# Reading a nanobody interface, change by change

Our starting design is a nanobody modelled against the UPF0102 protein HCH_05895 from Pseudomonadota, possibly a single domain of it.

Target: MPFKRLIKSIDIGRAAESQAEKFARAQGFTIVERNFRCKGGEIDLIARHGEHLVFIEVRHRSSDKFGSAAESITQKKQQRIILAANIYLQKKGLTNMPCRFDVIVGNLKSNTGFQWIPDAFSCW

Starting nanobody: QVQLVESGGGLVQAGGSLRLSCAASGSTISSYSVGWYRQAPGKQRELVAAIRISGRTYYADSVKGRFTLSRDNAKNTVYLQMNSLKPEDTAVYYCNVGMFGNYWGQGTQVTVSS

Structure prediction before any mutation:
Amino acid sequence: MPFKRLIKSIDIGRAAESQAEKFARAQGFTIVERNFRCKGGEIDLIARHGEHLVFIEVRHRSSDKFGSAAESITQKKQQRIILAANIYLQKKGLTNMPCRFDVIVGNLKSNTGFQWIPDAFSCW
Amino acid sequence: QVQLVESGGGLVQAGGSLRLSCAASGSTISSYSVGWYRQAPGKQRELVAAIRISGRTYYADSVKGRFTLSRDNAKNTVYLQMNSLKPEDTAVYYCNVGMFGNYWGQGTQVTVSS
């Protein structure tokens, strides 16, 4: 992948995640960890919300449109997030913690533009 | 912390029906995604049906059309109605919340005879 294209893609992703974090805090999330990575998976944000530990996938778009296809996370990506969540819970000794998986979708070109999808997917 | 207790298993002839219950205490069942799993002797535990916090349901292909989930918030209970039972449905059935693979109760035995 050309160096310029990689840098531009990373910059867009980081901007979307920073805005998603601000949005999440406004929804009552307390951010616990950012960009957790392990072998086989990664999680954009880990946060507390009410009684739950919440694993958040941040999606960004270059337009104002939101649709199920554009907001969908592939089954393969979901499995990678789930794997990473299990590893995180084991490493932190939190395997009895109530948890869920949420999606936050945002648009860098629009001030209208975050959607929070609670309980967006699970291991089933 | 939510605690779940399975009940409603038993011996039934093929073609029969059973209703399993997953009763919650310590918290409100509708705040959780709840899955029904089963494990036959010598087999891995498999998910057969689930209800998400949103109310959306999932059914494994092997039980779709025969098993039905419902949630009764007044009784703080999730039900699995199992119709048209087959010998292949014989297993210990468990309910569980979320992704916790580390805690499983005793389950409830379902035995389907020919």

Numbering is sequential along each chain. Every structure and binding outcome here is computed, not measured.

The binder's S33, L47 and A50 gather around target W124, while CDR2 hydrogen-bonds to target D119. In CDR3, M99 lies against target F101 and C123, and N102 bonds to target T95. Each candidate changes the best binder so far, called the reference.

## Candidate 1

Problem: CDR1's S27 has no steady contact; CDR2's I53 touches target D119 and bonds to it through its backbone. What affinity change is expected for S27T/I53T?

Solution: A predicted decrease, with no reliable pose. Threonine may pack less well at 53, but neither change is isolated.

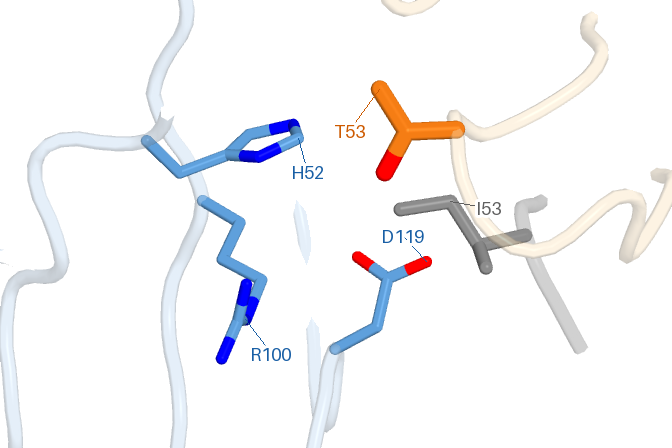
I53T near target H52, R100 and D119, with the old side chain gray, the new orange and target residues blue. In every panel, a dashed line is a polar contact in that particular model; a bond that most other predictions lack is treated as absent in the text.

## Candidate 2

Problem: CDR2's R52 bonds to the backbone of target D119 and A120 and rests on F121. Does R52N leave predicted binding better or worse?

Solution: Better, and it becomes the reference. N52 hydrogen-bonds to target D119 and packs against D119 and W124. A short polar side chain probably fits here more snugly.

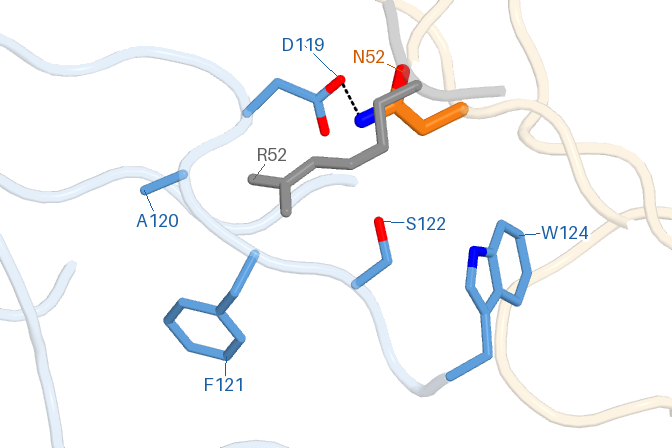
R52N beside target D119, A120, F121 and W124.

## Candidate 3

Problem: CDR1's Y32 bonds to target N96's backbone and lies against P98. Should we expect Y32I to boost binding?

Solution: No, expect a steep decline, without a dependable pose. Isoleucine lacks both the hydroxyl and a flat ring to lay against proline, which may explain it.

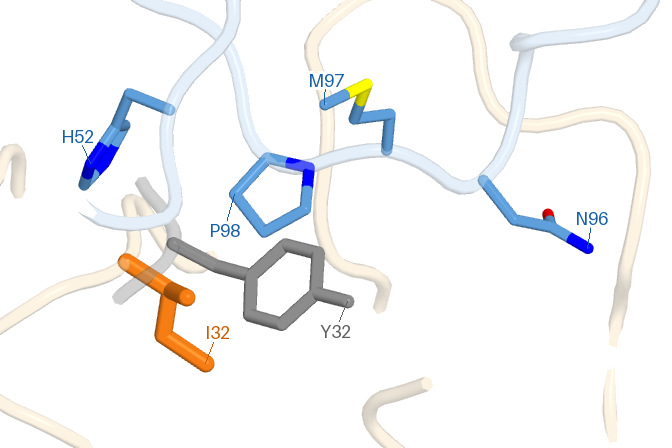
Y32I near target N96 and P98.

## Candidate 4

Problem: CDR2's I51 grazes target W124; CDR3's Y103 touches target N96 and bonds to its backbone. How does I51W/Y103H compare with the reference?

Solution: It probably underperforms. W51 still only grazes the target, while H103 keeps no steady contact. Losing tyrosine's reach is the likelier cause.

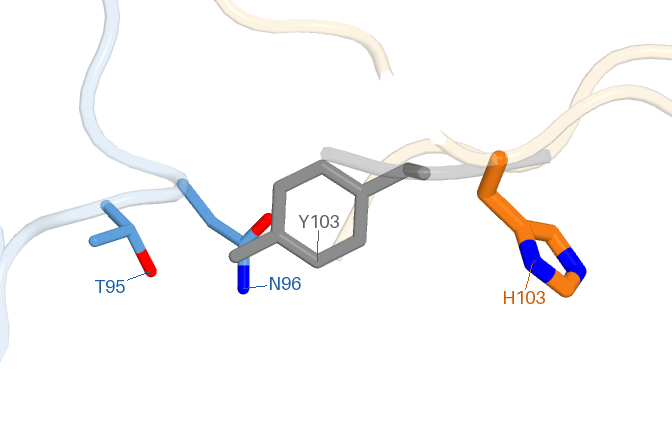
Y103H near target T95 and N96.

## Candidate 5

Problem: CDR1's S31 bonds to target E51 and H52; CDR3's F100 covers the target's helical I82, A85, N86 and L89. What should S31T/F100E do to affinity?

Solution: A large decrease is predicted, and no pose is convincing. A charge on that mostly nonpolar patch is the natural suspect.

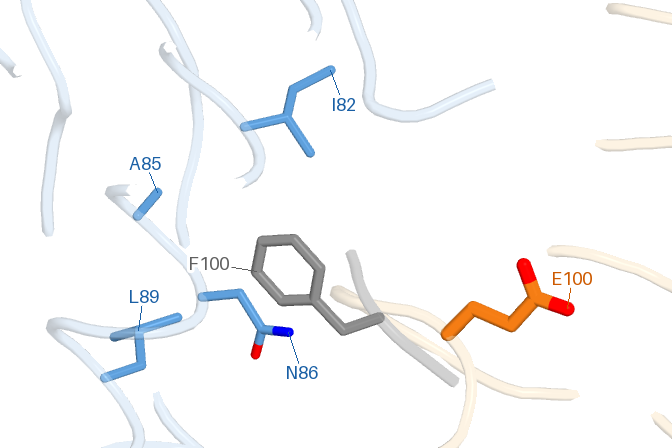
F100E, laid onto the earlier pose, by target I82, A85, N86 and L89.

## Candidate 6

Problem: CDR1's S33 touches target W124; CDR2's S54 bonds to target D119 through backbone and side chain. Is S33A/S54Y predicted to bind better or worse?

Solution: Far worse, with no trustworthy pose. Tyrosine may crowd target D119, though losing S33's hydroxyl could also matter.

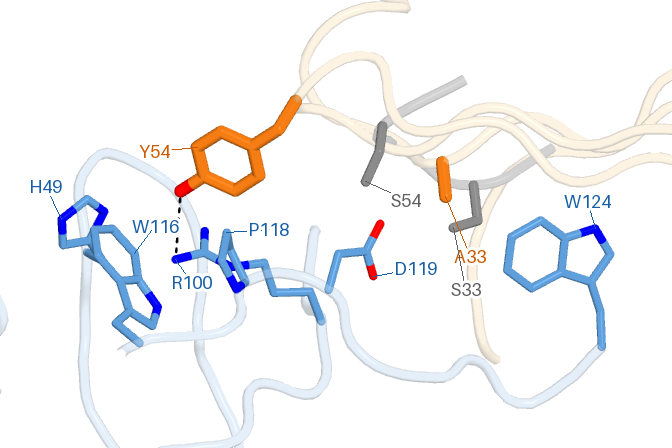
S33A/S54Y near target P118, D119 and W124.

## Candidate 7

Problem: Y32 holds target N96 and P98; CDR3's M99 packs against the target's C99, F101 and C123. Should Y32L/M99W boost binding?

Solution: No, expect a sharp decline; the pose is unresolved. Losing tyrosine may suffice, so tryptophan's own effect is unknown.

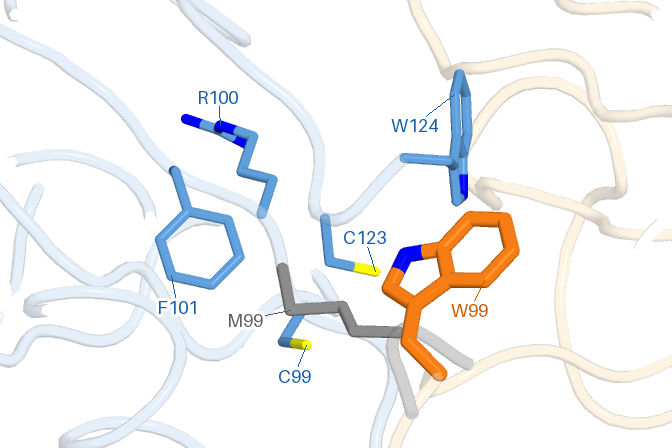
M99W near target C99, F101 and C123.

## Candidate 8

Problem: Y32 meets target N96 and P98, and S54 bonds to target D119. How does Y32H/S54E measure up?

Solution: It probably falls far below the reference, and no pose is reliable. Histidine's shorter ring may not replace tyrosine, and glutamate could repel target D119.

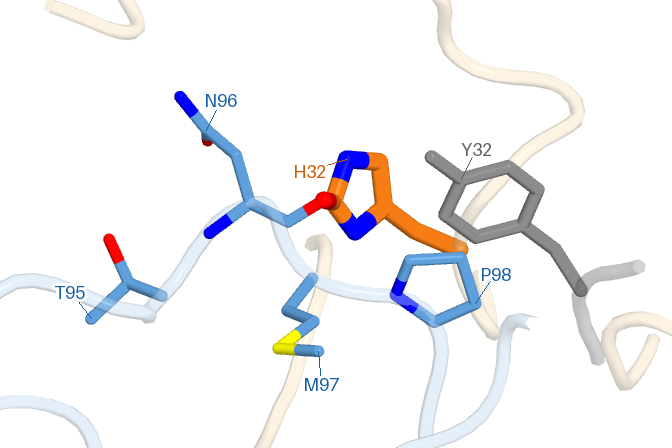
Y32H near target N96 and P98.

## Candidate 9

Problem: I51 skims target W124, and F100 covers the target helix. What affinity change is expected for I51M/F100I?

Solution: None to speak of is predicted, so the reference stays. M51 remains peripheral; I100 keeps target N86 and L89 but loses I82 and A85. A smaller hydrophobic side chain apparently serves.

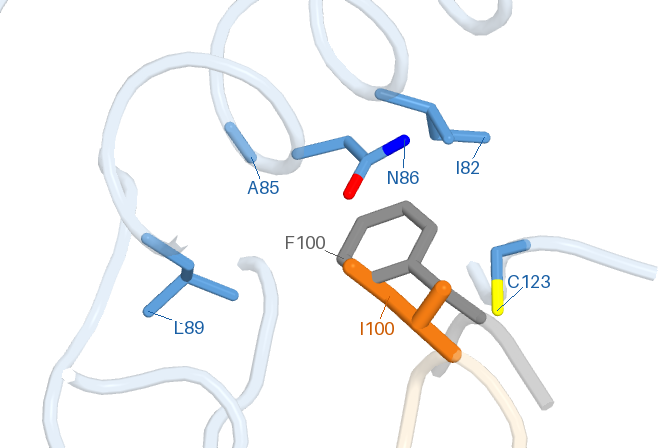
F100I by target I82, A85, N86 and L89.

## Candidate 10

Problem: Y32 contacts target N96 and P98, while CDR3's N102 now only brushes target T95. Does Y32M/N102E help or hurt predicted binding?

Solution: It hurts greatly, leaving no credible pose. Flexible methionine seems another poor substitute for tyrosine, though glutamate may contribute.

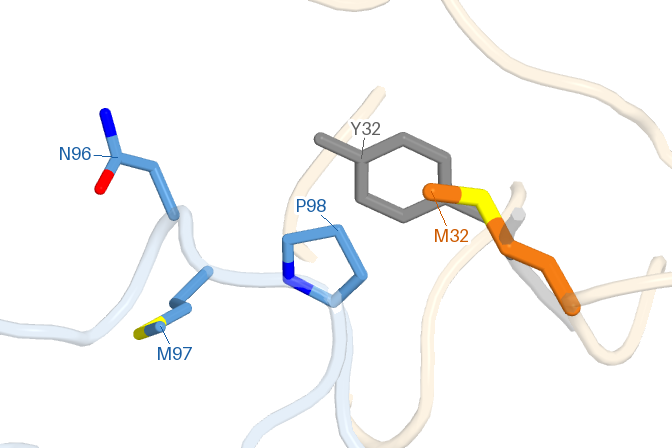
Y32M near target N96, M97 and P98.

## Candidate 11

Problem: In CDR3, G98 has no steady contact, and M99 touches the target's C99, F101 and C123. Should we expect a boost from G98S/M99E?

Solution: Yes, a boost is likely, and both changes are kept. S98 touches target N96 and bonds to its backbone; E99 retains only target C123.

Elsewhere, G101 gains a backbone bond to target T95, F100 reaches target C99, and Y32 meets target H52. S31 loses its bond to target E51, Y32 its bond to target N96, and S33 its packing on target W124. Serine may help reseat the loop, but the changes share the credit.

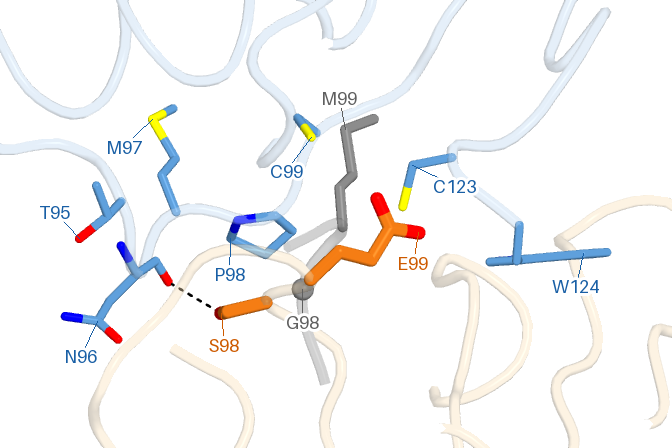
G98S/M99E near target N96, C99 and C123.

## Candidate 12

Problem: CDR3's G101 bonds backbone to backbone with target T95. How does G101Y compare with the reference?

Solution: It probably underperforms. Y101 packs on target N96, M97 and P98, and S33 gains a bond to target D119. However, the bond to target T95 goes, as do S98's hold on target N96 and N52's bond to target D119. Glycine likely permits a close approach that bulk disrupts.

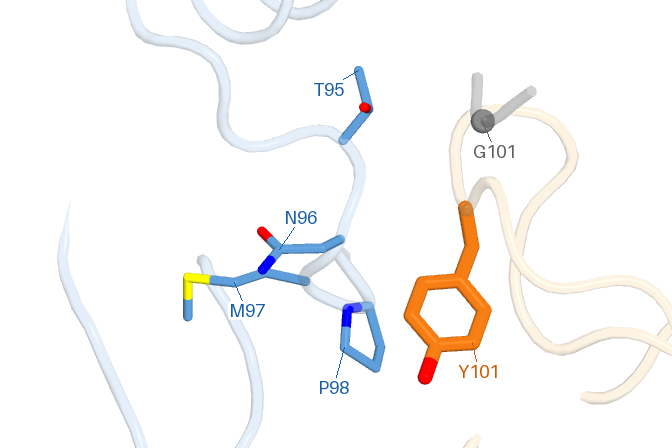
G101Y near target T95, N96, M97 and P98.

## Candidate 13

Problem: S31 bonds to target H52 through its backbone. What is the expected affinity change for S31T?

Solution: Essentially none is predicted, and the reference stands. T31 keeps the backbone bond, so the added methyl seems harmless. This strengthens the suspicion of F100E in candidate 5.

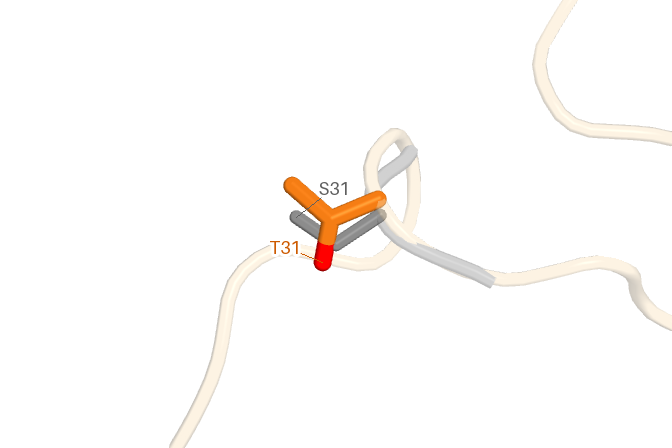
S31T, with no target residue close enough to draw.

## Candidate 14

Problem: F100 touches the target's I82, N86, L89, C99 and C123; G101 bonds to target T95. Is F100Y/G101Y expected to bind better or worse?

Solution: Far worse, with the pose uncertain. G101Y alone costs less, suggesting that a hydroxyl at 100 fits poorly or that adjacent tyrosines crowd the loop.

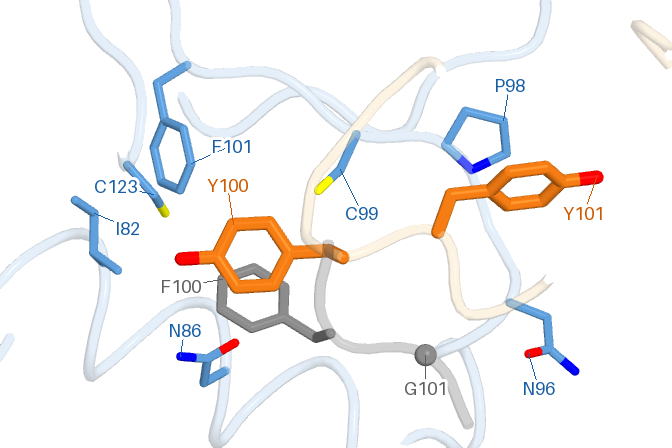
F100Y/G101Y near target I82, N86, N96 and P98.

## Candidate 15

Problem: S31 and I53 make backbone bonds to target H52 and D119, respectively. Should S31D/I53V boost binding?

Solution: No, expect a large decline and no dependable pose. Aspartate might repel target E51, or valine pack less well; backbone contacts alone cannot explain it.

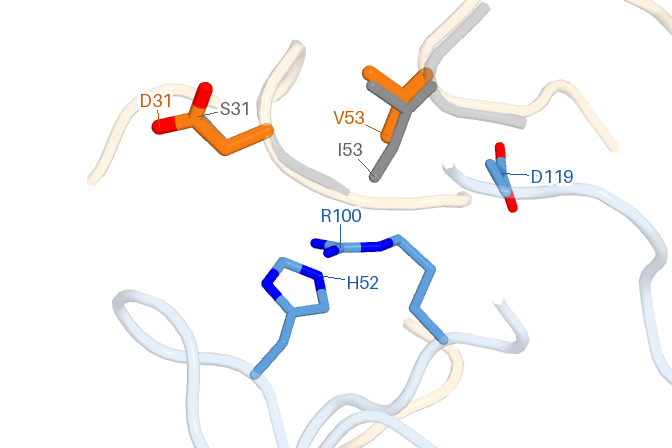
I53V from S31D/I53V, laid onto the earlier pose, near target H52, R100 and D119.

## Candidate 16

Problem: S31 bonds to target H52, while S54 now merely brushes target D119. How does S31T/S54T compare?

Solution: It probably outperforms the reference, which it replaces. T31 keeps its backbone bond, T54 grazes target P118, and N52 loses a bond to target D119. Since S31T alone looks neutral, S54T or the pairing is likely responsible, though the contacts do not show why.

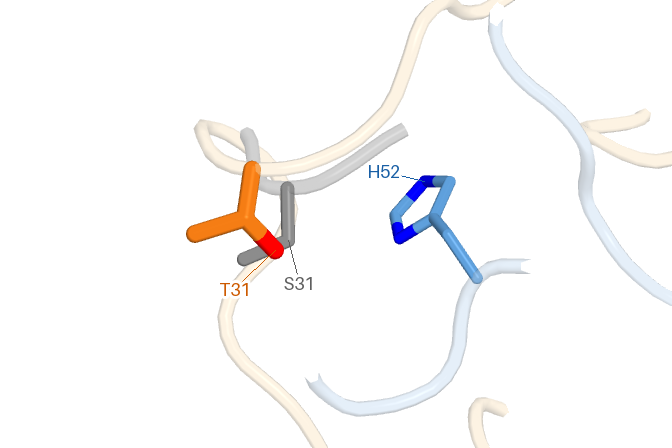
S31T beside target H52.

## Candidate 17

Problem: In CDR2, A50 rests on target W124, and I53 touches and backbone-bonds to target D119. What affinity change is expected for A50M/I53D?

Solution: A large predicted decrease, with no reliable pose. Methionine may crowd target W124, and aspartate may repel target D119.

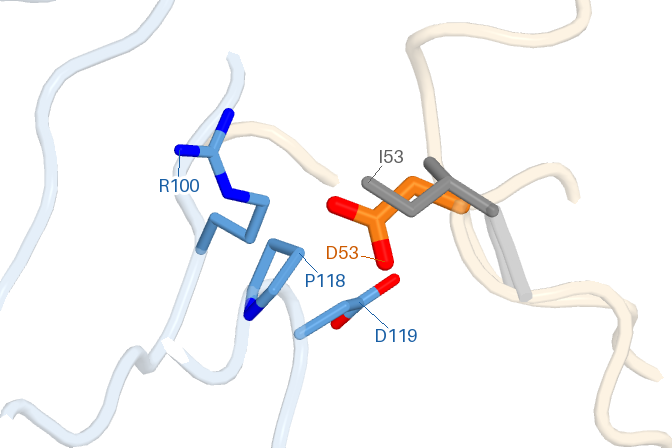
I53D, laid onto the earlier pose, near target R100, P118 and D119.

## What this target wants

The best design is candidate 16, carrying S31T/R52N/S54T/G98S/M99E. It is predicted to bind far better than the start, with a moderately confident interface.

Final nanobody: QVQLVESGGGLVQAGGSLRLSCAASGSTISTYSVGWYRQAPGKQRELVAAINITGRTYYADSVKGRFTLSRDNAKNTVYLQMNSLKPEDTAVYYCNVSEFGNYWGQGTQVTVSS

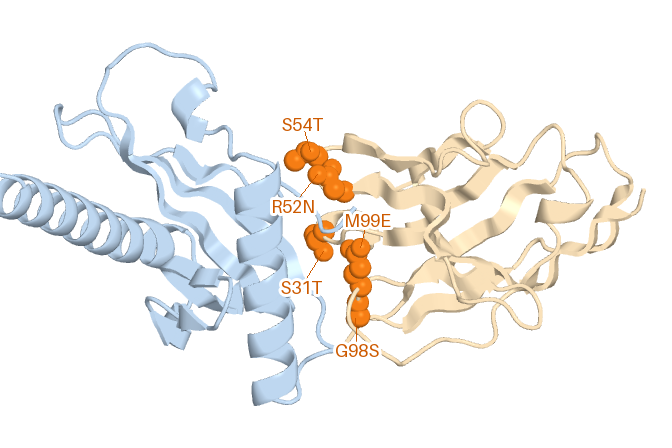
The final complex, target pale blue and binder pale orange, with changed side chains as orange spheres.

Around target D119 and W124, the predictions favor compact polar residues: the binder's S33, N52 and T54. Binder L47, A50 and Y58 pack against the tryptophan, while I53 and R56 bond to the aspartate residue.

Along target T95 to P98, they favor hydrogen bonds from binder S98, G101, N102 and Y103, with glycine keeping position 101 small. Binder 100 wants a hydrophobic side chain, phenylalanine or isoleucine, against target N86 and L89. Binder 32 wants tyrosine, which finally bonds to target E51 and packs on H52 and P98.

The predictions discourage replacing binder Y32 or adding bulk at 101. Less certainly, because those changes come in pairs, they discourage replacing I53 or Y103, enlarging A50, and placing acids at 31, 54 or 100.